# Mutational analysis of a minibinder against a bacterial DUF1214 protein

The starting design was a 75-residue helical minibinder that lay with its second and third helices against a bacterial DUF1214 domain-containing protein.

Target sequence: MGFYGADYRRRAIIAMTGTGANLPKDSIYAPAFVDSGERLLTGAHDYLLHFNKGELPPVDAFWSITVYNERGYLAENPAHRYAISPHLDELNYNSDGSLDILIGTSVPSKIAASNWLPAPEGPFNLILRMYWPKDQVLNGAWLPPAILRI

Starting design: SEEEFKKAAEKNAQELKDLFSGFPDSGAKYKKYYLDIYEEFKDKMPQDILARILNQLIDEAKEIVRVLEAEKAAQ

Computed backbone of the complex, before any changes:
């Protein structure tokens, strides 16, 4: 069994930071193609991305999450939402300070629509972009939470 | 200078909105996003770092527009 997941993460990070215009201290991109069970992300299911209080991406500026289809392109959706970010939308935090983001094809009934990131019907991936990341992102001490199929 | 940076940011934010000519609600949203980032961080980080970050937002917007136009044309 090779380093498929780790090797994939390294290649994606290098591609995002190796453009010459993008320094790791300016931004880091973390892709996600699988859920916590290592199953491919697909619009046939809904997913939950949960950040505990104090475990939001450790950045000095901001972060965002974008959905890409299997062809590497964003897909149009009825909300006209292509990214979710605290600076792009007013996110609703839970009473304990944690944050839930729902990823799926349909507007949620139990989570505010502001916390919904629309996904295409077929296979998709996420990219977490962290702007002016703190050292724990750069050295790998902090990693994004797993994506839970729900 | 700060004045030159401000003028560039306002011009770039408008150009970003204009990229979404067929999708005006998204254009207004992304213009606001760009300017909110500029306003919050203009005094909190080096100008060159913020400029590079803001340029990445423009690059993302170009990808969004390209995908939206391609998907619409395929319908």
């Amino acid at each position: 069994m090779g380093f498929y997941g780790a090797d994939y993460r390294r290649r994606a990070i290098i591609a995002m930071t190796g453009t010459g215009a993008n320094l790791p201290k300016d931004s880091i991109y973390a892709p996600a193609f699988v859920d916590s069970g290592e199953r491919l992300l697909t619009g046939a299911h809904d997913y939950l991305l949960h950040f505990n209080k104090g475990e939001l991406p450790p950045v000095d500026a901001f972060w965002s999450i974008t959905v890409y289809n299997e062809r590497g392109y964003l897909a149009e959706n009825p909300a006209h939402r292509y990214a979710i970010s605290p600076h792009l939308d007013e996110l609703n935090y839970n009473s304990d300070g944690s944050l839930d983001i729902l990823i799926g094809t349909s507007v949620p009934s139990k989570i505010a629509a502001s916390n919904w990131l629309p996904a295409p019907e077929g296979p998709f991936n996420l990219i977490l972009r962290m702007y002016w990341p703190k050292d724990q992102v750069l050295n790998g001490a902090w990693l994004p939470p797993a994506i839970l199929r729900i | 200078s700060e004045e030159e940076f401000k003028k560039a940011a306002e011009k770039n934010a408008q150009e970003l909105k204009d990229l979404f000519s067929g999708f005006p609600d998204s254009g207004a949203k992304y213009k606001k996003y760009y300017l909110d980032i500029y306003e919050e961080f203009k005094d909190k980080m080096p100008q060159d770092i913020l400029a590079r970050i803001l340029n990445q937002l423009i690059d993302e917007a170009k990808e969004i527009v390209r995908v939206l136009e391609a998907e619409k044309a395929a319908q």

All structures and effects on binding described here were predicted by a model, and none was measured in the laboratory.

On binder helix 2, Y30, Y33, I37 and F41 covered a patch formed by target A61, F62, H87 and L88, and the following loop rested on target W132. On helix 3, I53 and L57 met target F62, while R52 and E60 formed salt bridges with target D26 and R129, respectively. The far end of this helix reached target L74, E76 and Y82. Each step applied script-chosen mutations to the current lead, the best design up to that point.

## Step 1: Y30V/E71I

With Y30V/E71I, the modelled interface deteriorated sharply, and the starting design remained the current lead. Binder Y30 had rested against target L88, and binder E71 against target E76. The variant could not be placed reliably on the target, so there were no new contacts to interpret.

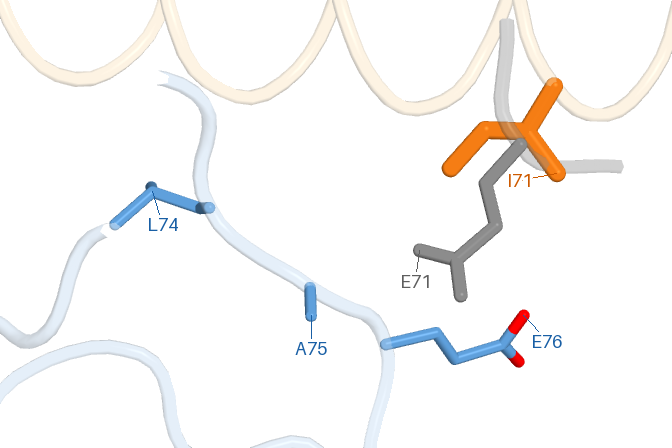
E71I is overlaid on the earlier pose near target L74, A75 and E76, with the old side chain gray, the new one orange and target residues blue. Dashes in these pictures mark polar contacts in a single prediction; some don't hold up in repeat predictions, and the text doesn't count them.

## Step 2: I49R/L68P

I49R/L68P improved the modelled interface greatly and became the current lead. Binder I49 had only grazed target D26 and W132, whereas the longer, positively charged arginine formed a salt bridge with the aspartate and lay against the tryptophan. L68P gave up contact with target Y82. The arginine was the more plausible source of the gain, although neither mutation was tested alone.

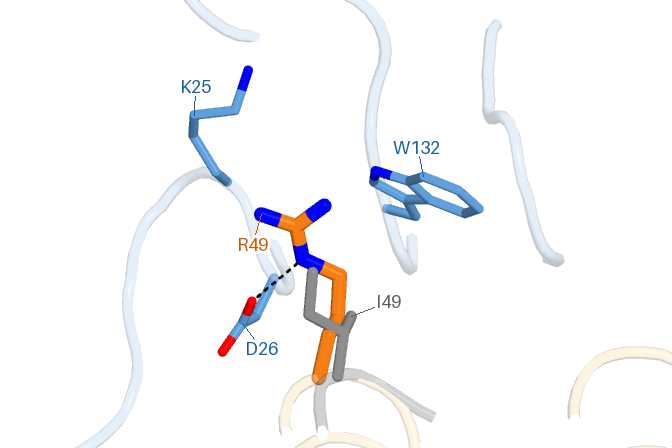
I49R is shown with target K25, D26 and W132.

## Step 3: I37M/F41H

The modelled interface deteriorated markedly with I37M/F41H, which was discarded. Binder M37 still touched target F62 and H87, and binder H41 still touched target A61. The unchanged partners explained little, though a flexible methionine and a more polar ring may have suited this patch less well.

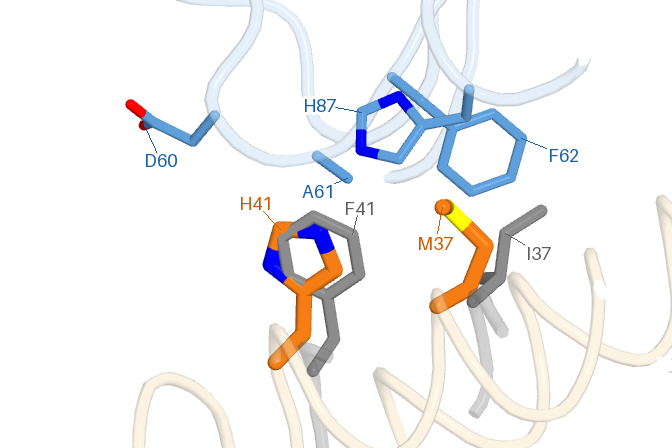
F41H and I37M are shown with target D60, A61, F62 and H87.

## Step 4: S26K/V65L

S26K/V65L caused the modelled interface to deteriorate and was not kept. The loop serine had scarcely reached target H80, while lysine leaned on it and hydrogen-bonded to its backbone. Binder L65 had no stable partner. Nearby, binder F23 and P24 lost their contacts with target Y82 and H80, which may have offset the new bond.

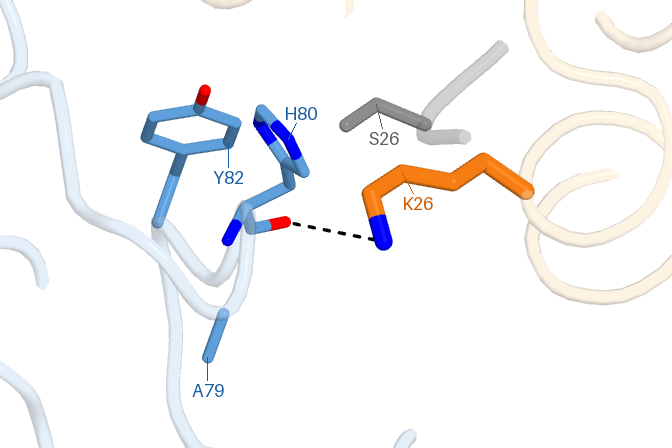
S26K appears beside target A79, H80 and Y82.

## Step 5: P24L/K72R

After P24L/K72R, the modelled interface improved, and both mutations were carried forward. Binder P24 had touched target H80, but neither new side chain engaged the target consistently. The benefit was probably indirect: binder Y30 gained packing and a backbone hydrogen bond with target Y82, and binder P46 returned to target W132.

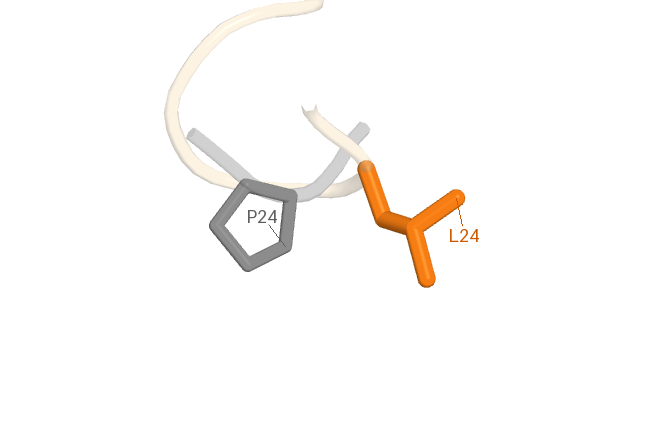
P24L is shown with the old binder overlaid on the new pose and no target residue near enough to draw.

## Step 6: Y33F/F41N/V67A

Y33F/F41N/V67A was rejected because the modelled interface deteriorated. Binder F33 added contacts with target F62 and S85. However, the small, polar N41 hardly reached target A61, and A67 kept target Y82 while losing target L74 and E76. The loss of hydrophobic bulk at these positions may have outweighed the added packing.

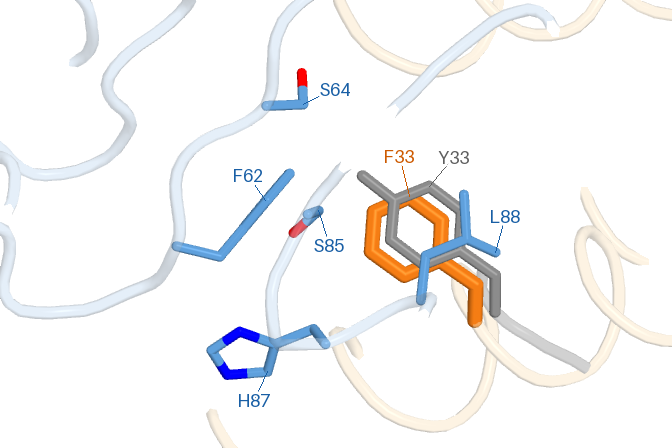
Y33F is shown among target F62, S64, S85, H87 and L88.

## Step 7: M45R/E60Q/E71D

A large deterioration of the modelled interface followed M45R/E60Q/E71D, leaving the current lead in place. Binder R45 retained target W132 and added a salt bridge with target D60. The neutral binder Q60 lost the salt bridge with target R129, and the shortened D71 had no lasting contact. A new ion pair in the loop apparently could not make up for the other changes.

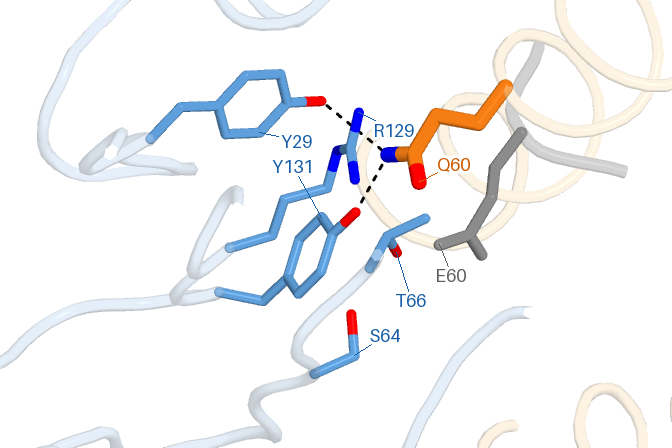
E60Q is shown with target Y29, S64, T66, R129 and Y131.

## Step 8: K31L/P68L

K31L/P68L left the modelled interface about as good as before and was not adopted. Binder position 31 stayed clear of the target with either side chain. Unlike proline, binder L68 lay against target H80 and Y82, but binder Y30 lost its contacts with target Y82 and L88. These changes may have cancelled out.

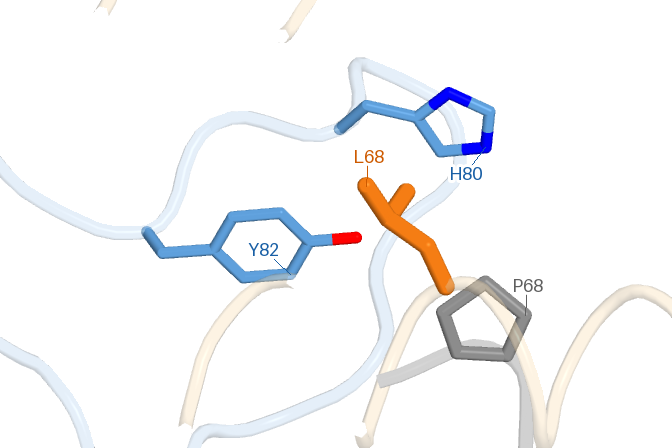
P68L appears next to target H80 and Y82.

## Step 9: E40S/L57F/D59N

The modelled interface deteriorated severely under E40S/L57F/D59N, and the variant was dropped. Binder E40 had hydrogen-bonded to target H87, which serine appeared too short to reach. Binder F57 met target F62 and Y131 just as leucine had, and position 59 remained marginal. The lost bond and crowding by the larger ring were both possible causes.

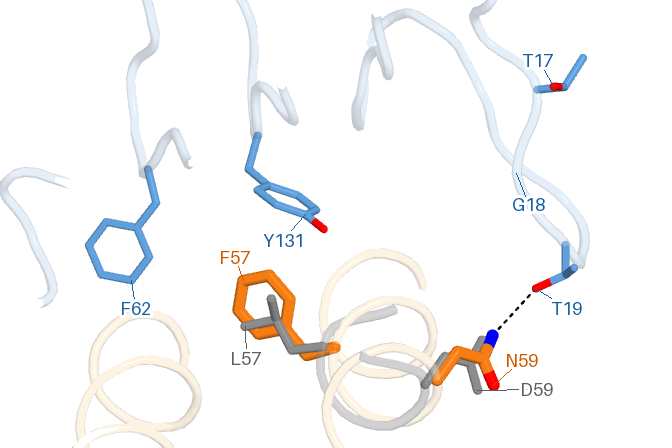
L57F and D59N are shown with target T17, G18, T19, F62 and Y131.

## Step 10: F41Q/I53F

F41Q/I53F produced a steep deterioration of the modelled interface and was set aside. Binder Q41 still met target A61. Binder F53 stayed on target F62 and Y131 but exchanged target D26 for A61. Binder P46 also left target W132, and binder K29 lost its salt bridge with target D89, suggesting that the helices had settled differently.

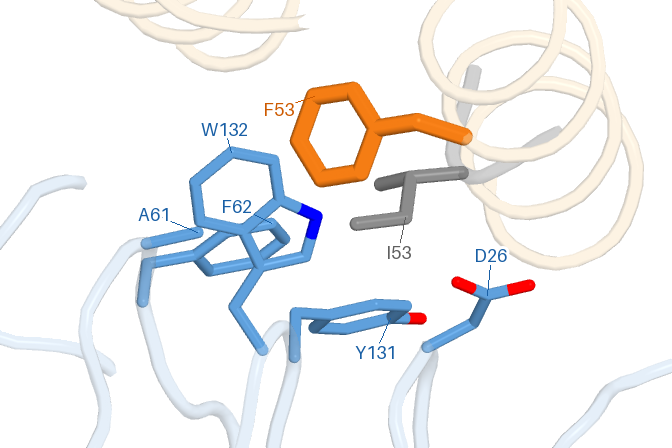
I53F is shown among target D26, A61, F62, Y131 and W132.

## Step 11: Y30H/I64L/A74W

With Y30H/I64L/A74W, the modelled interface deteriorated, so the current lead stood. Binder Y30 had hydrogen-bonded to the backbone of target H80 and Y82, whereas the shorter histidine retained only the packing against target L88. Binder L64 kept the same partners as isoleucine, and W74 found none. The missing hydrogen bonds offered the likeliest explanation.

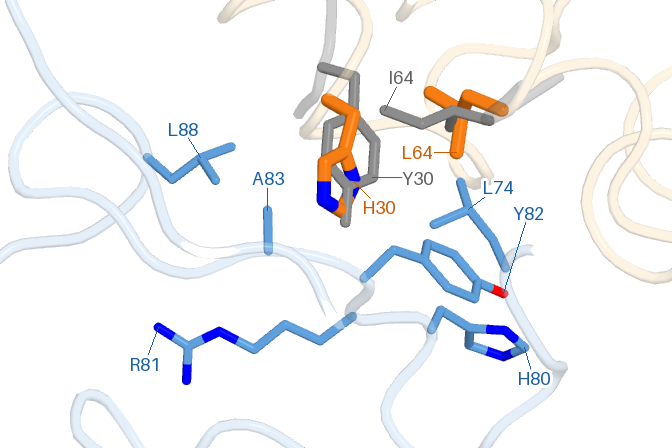
Y30H and I64L are shown with target L74, H80, R81, Y82, A83 and L88.

## Step 12: A28G/K31L/P68L

A28G/K31L/P68L improved the modelled interface and became the current lead. Binder L68 settled against target H80 and Y82, and binder E71 gained a hydrogen bond to target Y82, although binder K29 lost target L88 and D89.

This variant differed from that of step 8 only by A28G, so the glycine made the difference in this background. It had no stable target contact of its own. It may have let helix 2 adjust so that binder Y30 kept its contacts alongside those of L68.

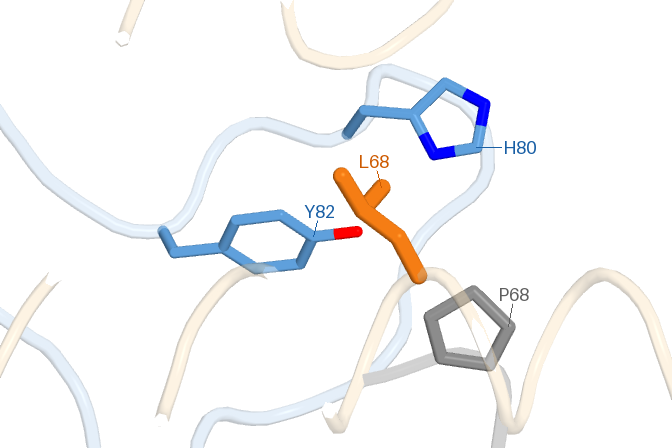
P68L is shown against target H80 and Y82.

## Step 13: Y33H/I64L

Y33H/I64L led the modelled interface to deteriorate and was not retained. Binder H33 kept target L88 but lost target H87, while binder L64 kept target Y82 but lost target L74. The smaller ring and the altered branching each seemed to cover less of the surface.

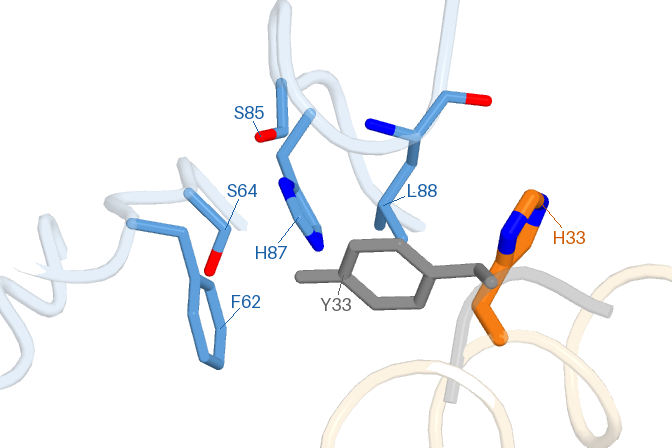
Y33H appears with target F62, S64, S85, H87 and L88.

## Step 14: I53V/L68Y/E71N

The modelled interface deteriorated with I53V/L68Y/E71N, and the current lead was kept. The smaller binder V53 no longer reached target D26, and binder Y68 lost target H80. Binder E71 had hydrogen-bonded to target H80, Y82 and the backbone of N77, whereas asparagine bonded only to target E76. Removing a negative charge beside that glutamate apparently did not compensate for these losses.

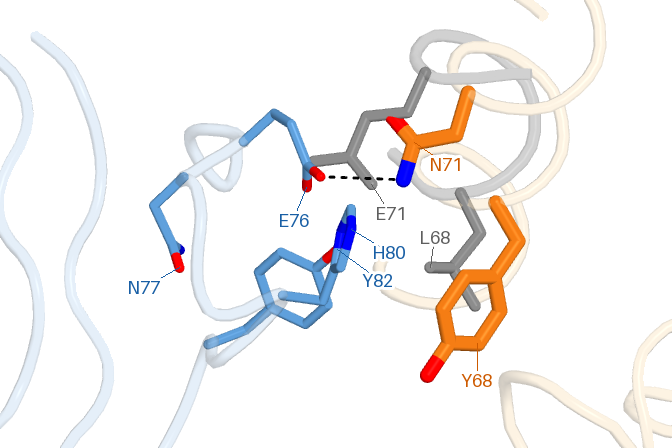
E71N and L68Y are shown with target E76, N77, H80 and Y82.

## Step 15: Y30W/Q56G/E60L

Y30W/Q56G/E60L made the modelled interface deteriorate strongly and was discarded. Binder W30 lacked the tyrosine's bonds to the target backbone, and G56 lost the hydrogen bonds to target S27 and Y29. Binder L60 traded the salt bridge with target R129 for packing against target T66 and L74. Every mutation removed polar interactions, so none could be singled out.

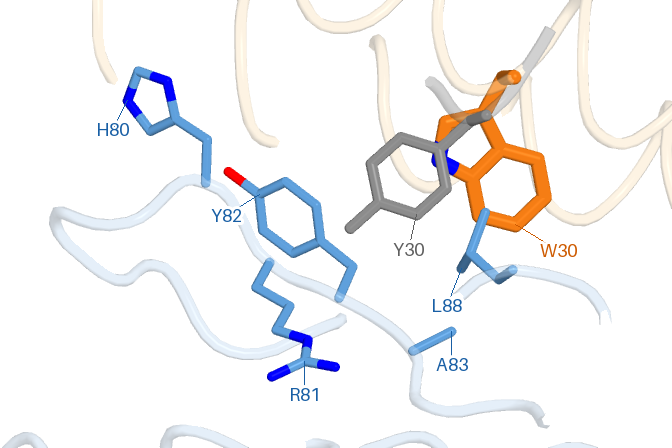
Y30W is shown near target H80, R81, Y82, A83 and L88.

## Step 16: F41H/I53M

Following F41H/I53M, the modelled interface deteriorated, and neither mutation was kept. Binder H41 preserved contact with target A61. Binder M53 remained on target F62 and Y131, but both it and binder R49 stopped packing against target D26. Methionine may have fitted this site less snugly than the branched isoleucine.

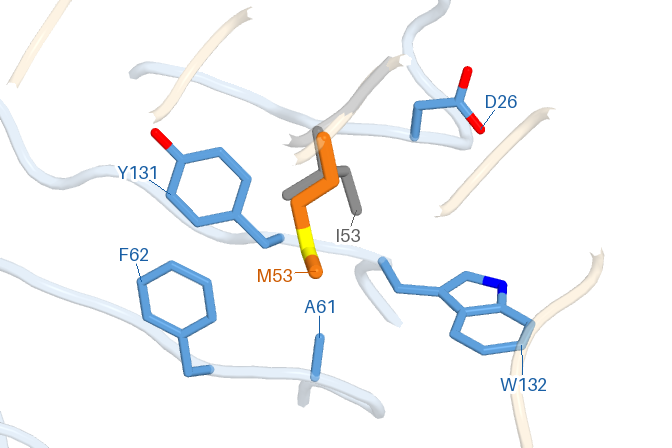
I53M appears among target D26, A61, F62, Y131 and W132.

## Step 17: F41T/K44Q

F41T/K44Q brought a deterioration of the modelled interface and was rejected. Binder T41 only brushed target A61, on which phenylalanine had rested. Binder position 44 stayed at the fringe of target W132 with either residue, making the loss of the aromatic ring the more probable cause.

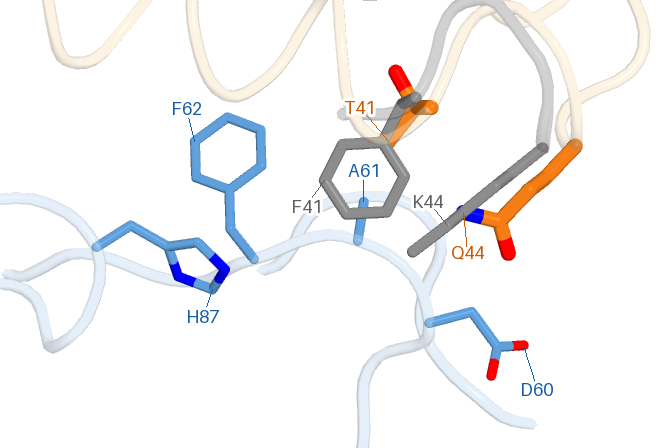
F41T and K44Q are shown with target D60, A61, F62 and H87.

## Step 18: Y30S/E71D

With Y30S/E71D, the modelled interface deteriorated greatly, and the current lead was unchanged. Binder S30 lost the backbone hydrogen bonds to target H80 and Y82. Binder D71 also lost its hydrogen bonds while remaining near the like-charged target E76. Both side chains appeared too short to anchor this target loop.

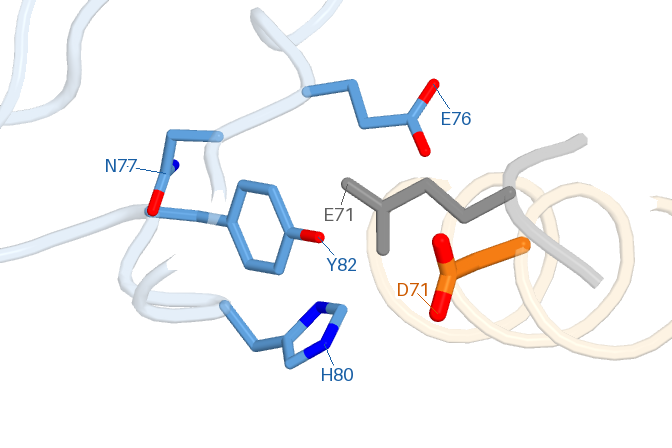
E71D is shown beside target E76, N77, H80 and Y82.

## Final design: P24L/A28G/K31L/I49R/K72R

The best design overall came from step 12 and included the mutations kept in steps 2 and 5, except that position 68 had returned to leucine. Its interface was predicted with confidence and was greatly improved over that of the starting design.

Final sequence: SEEEFKKAAEKNAQELKDLFSGFLDSGGKYLKYYLDIYEEFKDKMPQDRLARILNQLIDEAKEIVRVLEAERAAQ

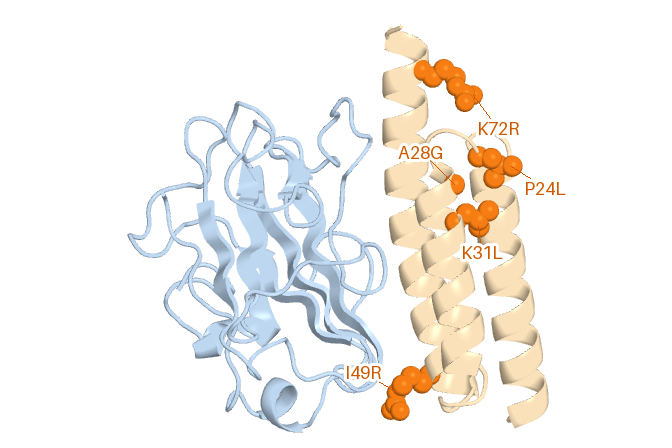
The final complex is shown with the target pale blue, the binder pale orange and side chains that differ from the start as orange spheres.

## What the predictions favored for this target

The predictions favored a closely fitted hydrophobic center, with aliphatic binder I37, I53 and L57 over the patch formed by target F62 and Y131. Aromatic residues flanked it, with binder F41 on target A61 and binder Y33 on target H87 and L88. Binder I64, V67 and L68 extended the nonpolar surface toward target L74 and Y82.

Around this center, the models preferred polar side chains with enough reach. Binder R49 and R52 paired with target D26, and binder E60 with target R129. Hydrogen bonds ran from binder Q56 to target S27 and Y29, from binder E40 to target H87, and from binder Y30 and E71 to the target loop carrying H80 and Y82.

Because mutations came in groups, the evidence on single binder positions was mostly indirect. Within that limit, the predictions argued against replacing Y30, Y33 or E71, making position 41 smaller and more polar, reshaping I53 or I64, and neutralizing E60. They favored adding charge complementarity at target D26 while preserving the existing packing and hydrogen bonds.